Mutational analysis of a minibinder against a PTS EIIA domain protein

The target is a PTS EIIA type-1 domain-containing protein from Fusobacteriota: MSLKDVFKKNKEILIYSPLKGEVLDLNKVPDNVFTSNIIGDGCAIIPEPGEICAPISSKVEIFKTNHLLIFEPKKGVYIVIHFGVGTSLLGGKGFERIVELSPKKMVEAGDKLVSYDLDYLKENAKSIITPIIISDDNVDHIELLVNPGGKVDIGTPLMKVTLK

The starting design is a 92-residue helical minibinder: MDELMAKVFNALKSGKPRKAMSLLAQIEGIDKGQVRILALIVHDNPDMGLDEFLEIESNREFVKEVVEKLKKVEGMEELVEKLEKKIEKAEE

In silico complex, binder last:
Amino acid sequence: MSLKDVFKKNKEILIYSPLKGEVLDLNKVPDNVFTSNIIGDGCAIIPEPGEICAPISSKVEIFKTNHLLIFEPKKGVYIVIHFGVGTSLLGGKGFERIVELSPKKMVEAGDKLVSYDLDYLKENAKSIITPIIISDDNVDHIELLVNPGGKVDIGTPLMKVTLK
Amino acid sequence: MDELMAKVFNALKSGKPRKAMSLLAQIEGIDKGQVRILALIVHDNPDMGLDEFLEIESNREFVKEVVEKLKKVEGMEELVEKLEKKIEKAEE
């Protein structure tokens, strides 16, 4: 392994799927805040029943309504999971916090964080389609490791983020 | 700066996160990723004013994190003070 290879690897972040489901292009999310790329770039998942799991080992913020999770694996690099569309308006209904966060708010990849009632959310939210977005100015590019239409499970390699 | 931040607050209150992001991005040294996430949170709560937004604990905690980053930016002292006062009021 050359020194060049070591430096290249330190600029890469591997994101594992936080959900079981089907991968979609981000442009299929029915909300323009996500499709316009103003928040960042990434993909979306149509979830199957299950839990939201940590996509990477990092510090996490989980909103009290449990629909929005923000991971910071490196300073200034944010991974945003926004479960569904219109889900914020449900006031936490359809979600249950599984994880008990330490004061440091650290999680390990694969940790179960939030459970969701998919039938309830299908009936009460605008959509269950779930954007997974990297919000950072220092992103050079994102490689989607599962083609749209492909199936993923918890821990399936989903995206590789290369930093500038 | 007071005029810029009044415009930011008005844009967020009016549900115009792109305008708010454009305005906040003019602040030298700001964490643009945090600004984008704040815009998403405001987008999620389109009918909510800032005071009502801060009554929700998770929103308040996120704004506190943004305020800590703003403290590191020269010239933001008045905005930081105003935000801290609103957060304190919401915690009463």

The target site is a hydrophobic patch (V33, F34, I38, I39, F63, I70, Y78, V80) accompanied by polar D31, H67, H82, S88 and D137. The binder meets it mainly through helix 3. All structures and changes in binding described here are computational predictions rather than laboratory measurements. Each round mutates the current lead, initially the starting design, and every mutation is in the binder.

Round 1 makes K32→P and V73→L. K32, in helix 3, rests against target D137, while loop residue V73 has no consistent partner. The variant is a poorer predicted binder and cannot be placed reliably on the target. Proline may disturb the start of the helix, although its effect is not isolated.

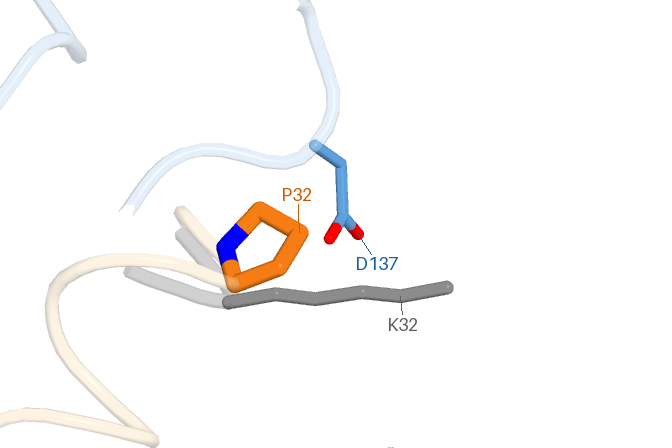
Binder K32→P near target D137, with the old side chain gray, the new one orange and the target residue blue. Each close-up shows one of several predicted models, with close polar atoms joined by dashes; the description keeps to bonds found in a majority of the models.

Round 2 combines D31→V, D44→Q and E57→W. Binder loop residue D31 hydrogen-bonds to target Y78, D44 in helix 3 to target H67, H82 and S88, and E57 in helix 5 pairs with target K64. Predicted binding is far poorer, with no dependable binding mode. Altering several polar anchors together probably accounts for this.

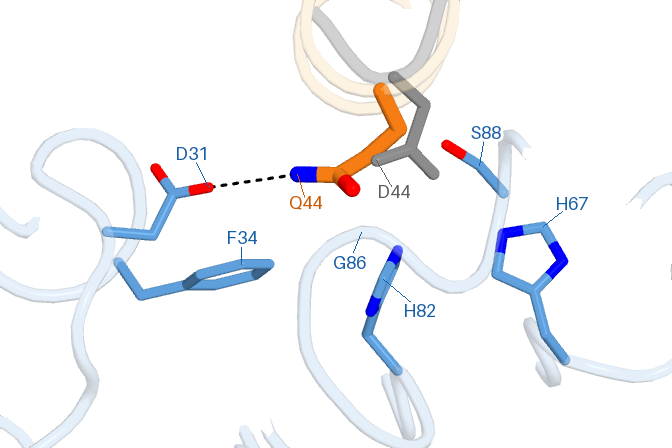
Binder D44→Q with target D31, F34, H67, H82 and S88.

Round 3 introduces G33→I and L40→V in helix 3. G33 grazes target Y78 and S135, and L40 nestles among target F34, I39 and H82. The result is a much poorer predicted binder whose placement is uncertain. Isoleucine may crowd a close approach, while valine may be too short to replace leucine.

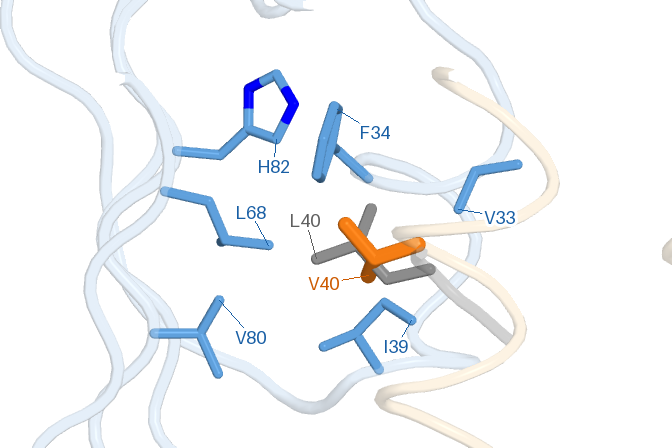
Binder L40→V among target F34, I39, V80 and H82.

Round 4 tests M21→W, R36→H and D44→S. M21, in helix 2, has no persistent contact; R36, in helix 3, lies on target I39 and forms a salt bridge with target D137; D44 holds the target's histidines and S88. This is a far poorer predicted binder, and its interface is unresolved. The shorter side chains at 36 and 44 plausibly fall short of their partners.

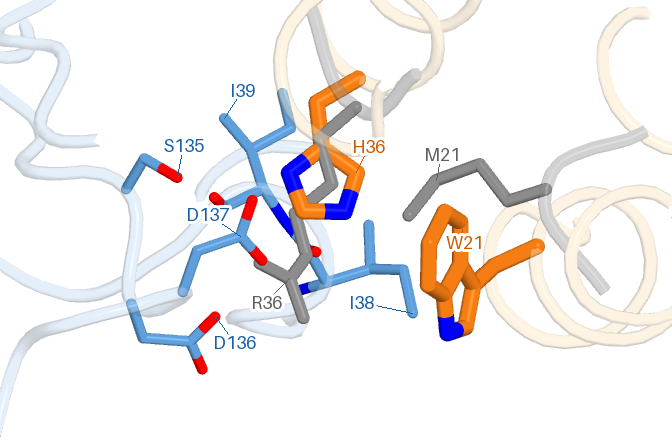
Binder R36→H and M21→W with target I38, I39 and D137.

Round 5 makes Q34→M in helix 3, with S58→E and E61→Q in helix 5. Q34 hydrogen-bonds to target Y78, S58 touches target F63, and binder E61 has no regular partner. The variant is a better predicted binder and becomes the current lead. M34 stays against Y78 without the hydrogen bond, and E58 forms a salt bridge with target K59, though near the like charge of target E72. Binder E52 also picks up target F63 and K64. Either the new charge pair or a less polar neighbor for Y78 could explain the gain.

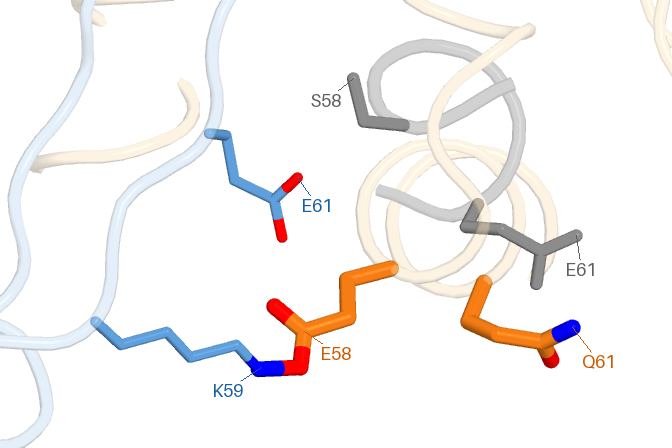
Binder S58→E and E61→Q near target K59 and E61, with the old binder superposed on the new pose.

Round 6 pairs K32→P with E55→K. K32 contacts target D137, and E55, in helix 4, brushes target K64. A much poorer predicted binder results, with no trustworthy orientation. Proline may again strain helix 3, and K64 may repel the new lysine.

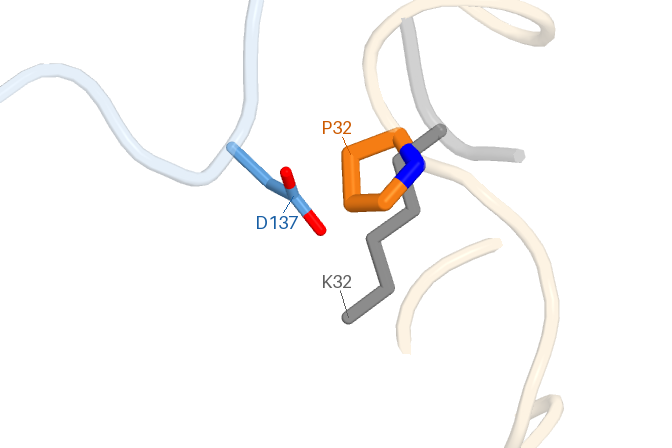
Binder K32→P beside target D137.

Round 7 applies I37→F and I56→N. I37, in helix 3, fits against target I70, Y78 and V80, and loop residue I56 leans on target E61. The design is a far poorer predicted binder and does not dock convincingly. Phenylalanine may overfill the space at 37, but the loss of isoleucine at 56 could matter as much.

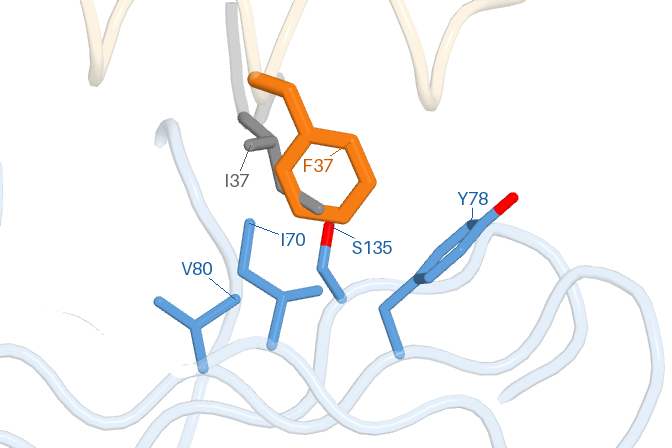
Binder I37→F with target I70, Y78, V80 and S135.

Round 8 brings together K32→A, R36→E and I56→P. K32 and R36 engage target D137, R36 also covers target I39, and I56 meets target E61. Predicted binding is much poorer, leaving the contacts undefined. Removing positive charge near D137 and adding an acid there probably turns attraction into repulsion.

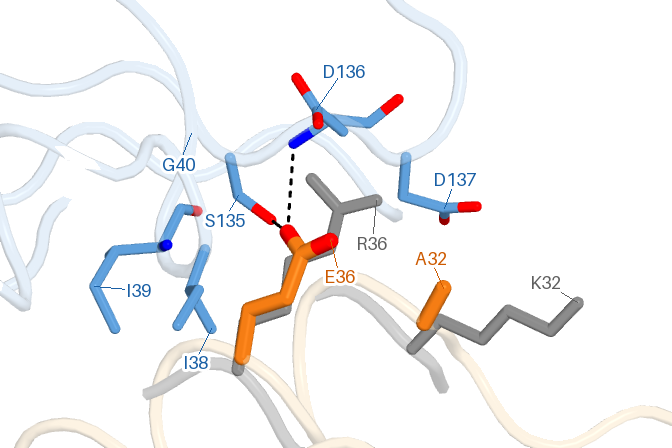
Binder R36→E and K32→A near target I39, D136 and D137.

Round 9 makes M21→L and I56→N. In the current lead, M21 touches target I38 and I56 touches target E61. The variant is a far poorer predicted binder, without a credible pose. Every variant altering I56 has fared badly, which suggests that the loop needs this hydrophobic residue, although it is never mutated alone.

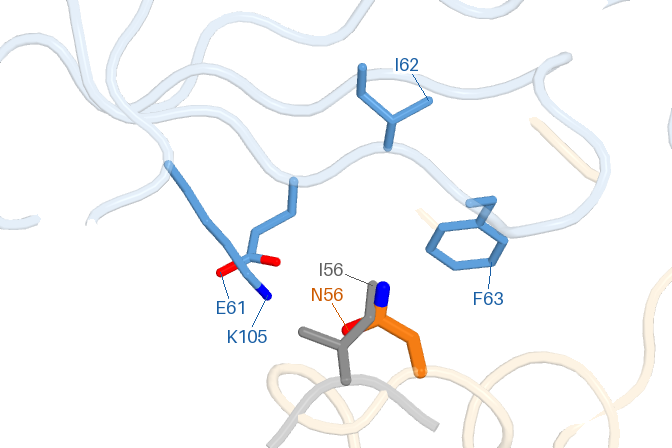
Binder I56→N near target E61, F63 and K105, with the variant superposed on the earlier design's pose.

Round 10 combines D44→N, N45→F and F53→H. D44 here hydrogen-bonds to target H82 and S88, loop residue N45 contacts target L89, and F53 in helix 4 lies against target F63. This yields a poorer predicted binder. N44 keeps the hydrogen bonds and also reaches target H67, but F45 only skims S88 and H53 leaves F63. The binder shifts, its F62 meeting F63 as its E52 loses contact. Lost packing, or the lost charge at 44, may outweigh the preserved hydrogen bonding.

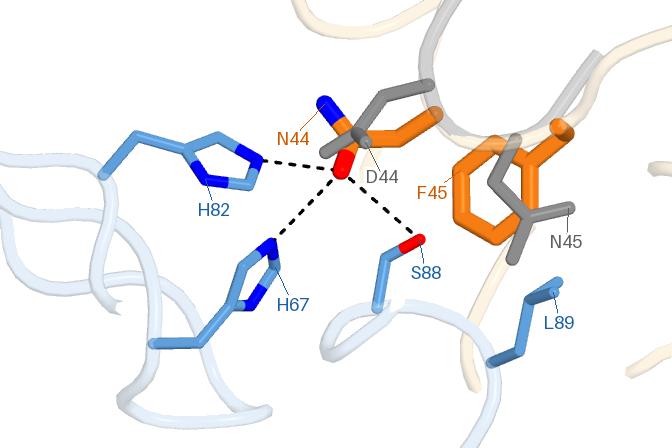
Binder D44→N and N45→F with target H67, H82, S88 and L89.

Round 11 tests D31→S, L40→M and D44→S. Binder D31 bonds to target Y78, L40 sits among target F34, I39 and H82, and D44 bonds to target H82 and S88. The outcome is a much poorer predicted binder with no reliable placement. The serines may lack reach, and flexible methionine may fit less snugly than leucine.

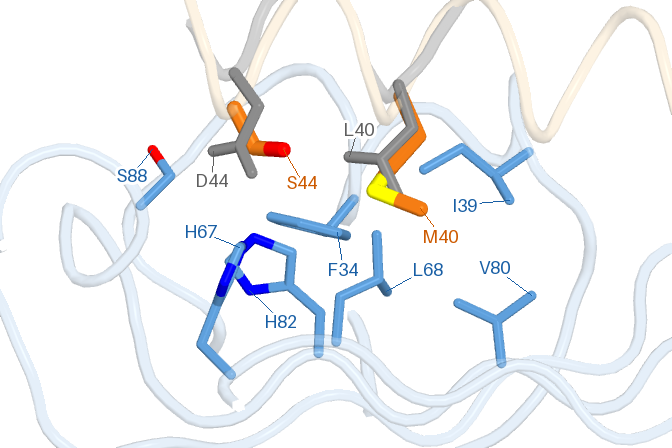
Binder L40→M and D44→S with target F34, I39, H67, H82 and S88.

Round 12 introduces P17→I and I87→V. P17, in helix 2, contacts target I38, whereas I87, in helix 6, makes no lasting target contact. A better predicted binder emerges and takes over as the current lead. I17 spans target V33 and I38. Elsewhere, binder I41 gains target L68 and binder E58 pairs with target K105, while binder E52 releases target K64. Broader hydrophobic coverage at 17 is the likelier cause, though V87 may contribute.

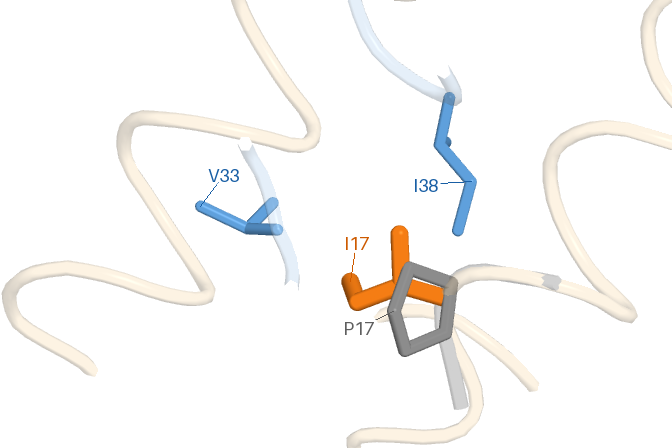
Binder P17→I beside target V33 and I38.

Round 13 makes K32→R, E55→Q and E58→W. K32 touches target D137, E55 lightly meets target K64, and E58 pairs with target K59 and K105 but lies near acidic target E61. The variant is a better predicted binder and is carried forward. R32 adds a salt bridge to D137, Q55 has no stable partner, and W58 spreads across target E61, F63, I70 and Y78. Binder D44 regains target H67, while binder M21 and I41 lose target I38 and L68, respectively. Burial of the indole ring and the arginine's charge pairing probably repay the salt bridges given up.

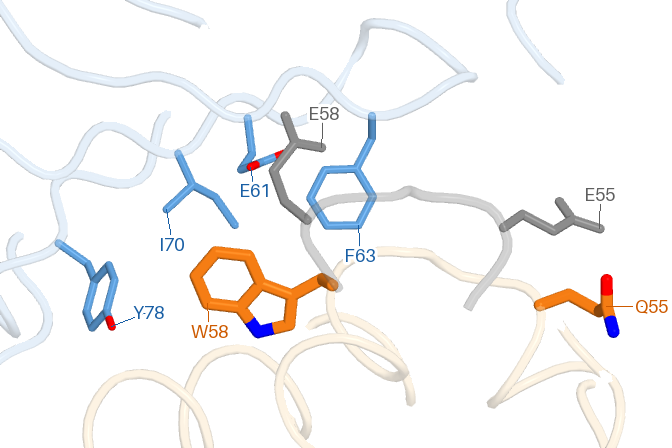
Binder E58→W and E55→Q with target E61, F63, I70 and Y78, with the old binder superposed on the new pose.

Round 14 applies I27→V, H43→N and N45→Y. Loop residue I27 has no consistent contact, H43 in helix 3 hydrogen-bonds to target D31 and rests on target V33, and N45 just reaches target S88. The design is a poorer predicted binder. N43 keeps V33 but loses D31, Y45 settles against S88, and binder G33 gains a backbone hydrogen bond to target S135. These additions apparently do not replace the histidine's bond.

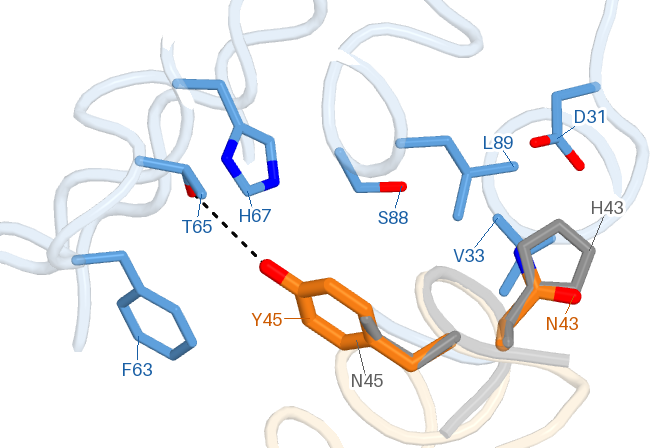
Binder H43→N and N45→Y with target D31, V33, S88 and L89.

Round 15 pairs H43→N with W58→E. H43 engages target D31 and V33, and W58 covers target E61, F63, I70 and Y78. The result is a far poorer predicted binder. N43 again retains only V33, and the G33 backbone bond reappears. E58 pairs with target K105 but sits near the like charge of target E61. The steeper drop than in round 14 points to the lost tryptophan packing, although the variants also differ elsewhere.

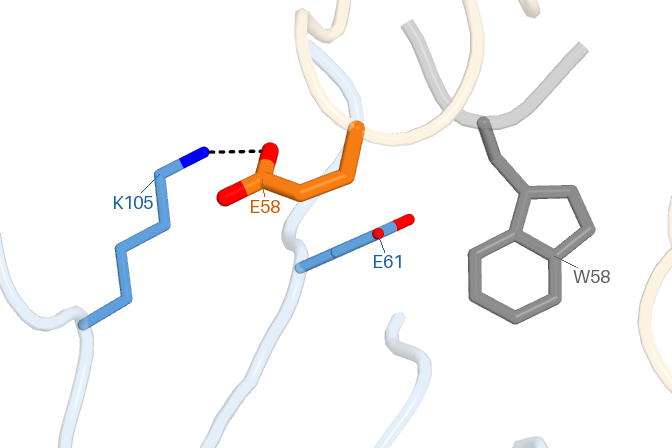
Binder W58→E near target E61 and K105, with the old binder superposed on the new pose.

The best design is that of round 13, a far better predicted binder than the start, with a confidently modelled interface. It carries P17→I, K32→R, Q34→M, E55→Q, S58→W, E61→Q and I87→V.

Its sequence is: MDELMAKVFNALKSGKIRKAMSLLAQIEGIDRGMVRILALIVHDNPDMGLDEFLQIEWNRQFVKEVVEKLKKVEGMEELVEKLEKKVEKAEE

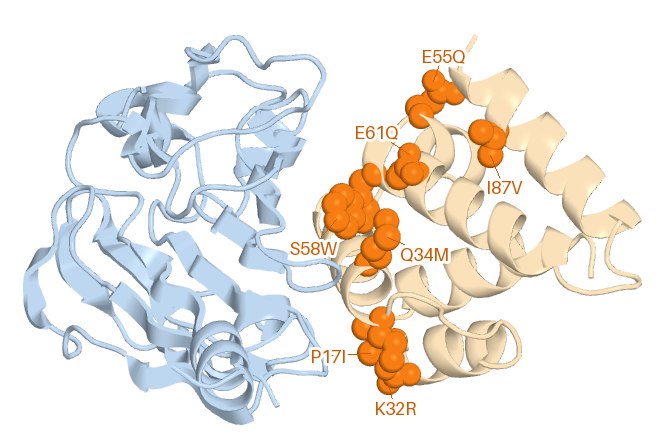
The final complex, with the target pale blue, the binder pale orange and side chains that differ from the start as orange spheres.

The predictions favor a helix that lays aliphatic I37, L40 and I41 on the target's hydrophobic patch, extended by isoleucine at 17 against target I38, methionine at 34 against target Y78, and a large aromatic at 58 over target F63, I70 and Y78. Around this core they favor matched polar groups: arginines at 32 and 36 for target D137, histidine at 43 for target D31, aspartate at 31 for target Y78, and aspartate at 44 for target H67, H82 and S88. Because mutations come in groups, these individual preferences are inferred. On that basis, the predictions disfavor proline at 32, added bulk at 33 or 37, acids at 36 or in place of W58, and replacement of L40, H43, D44 or I56.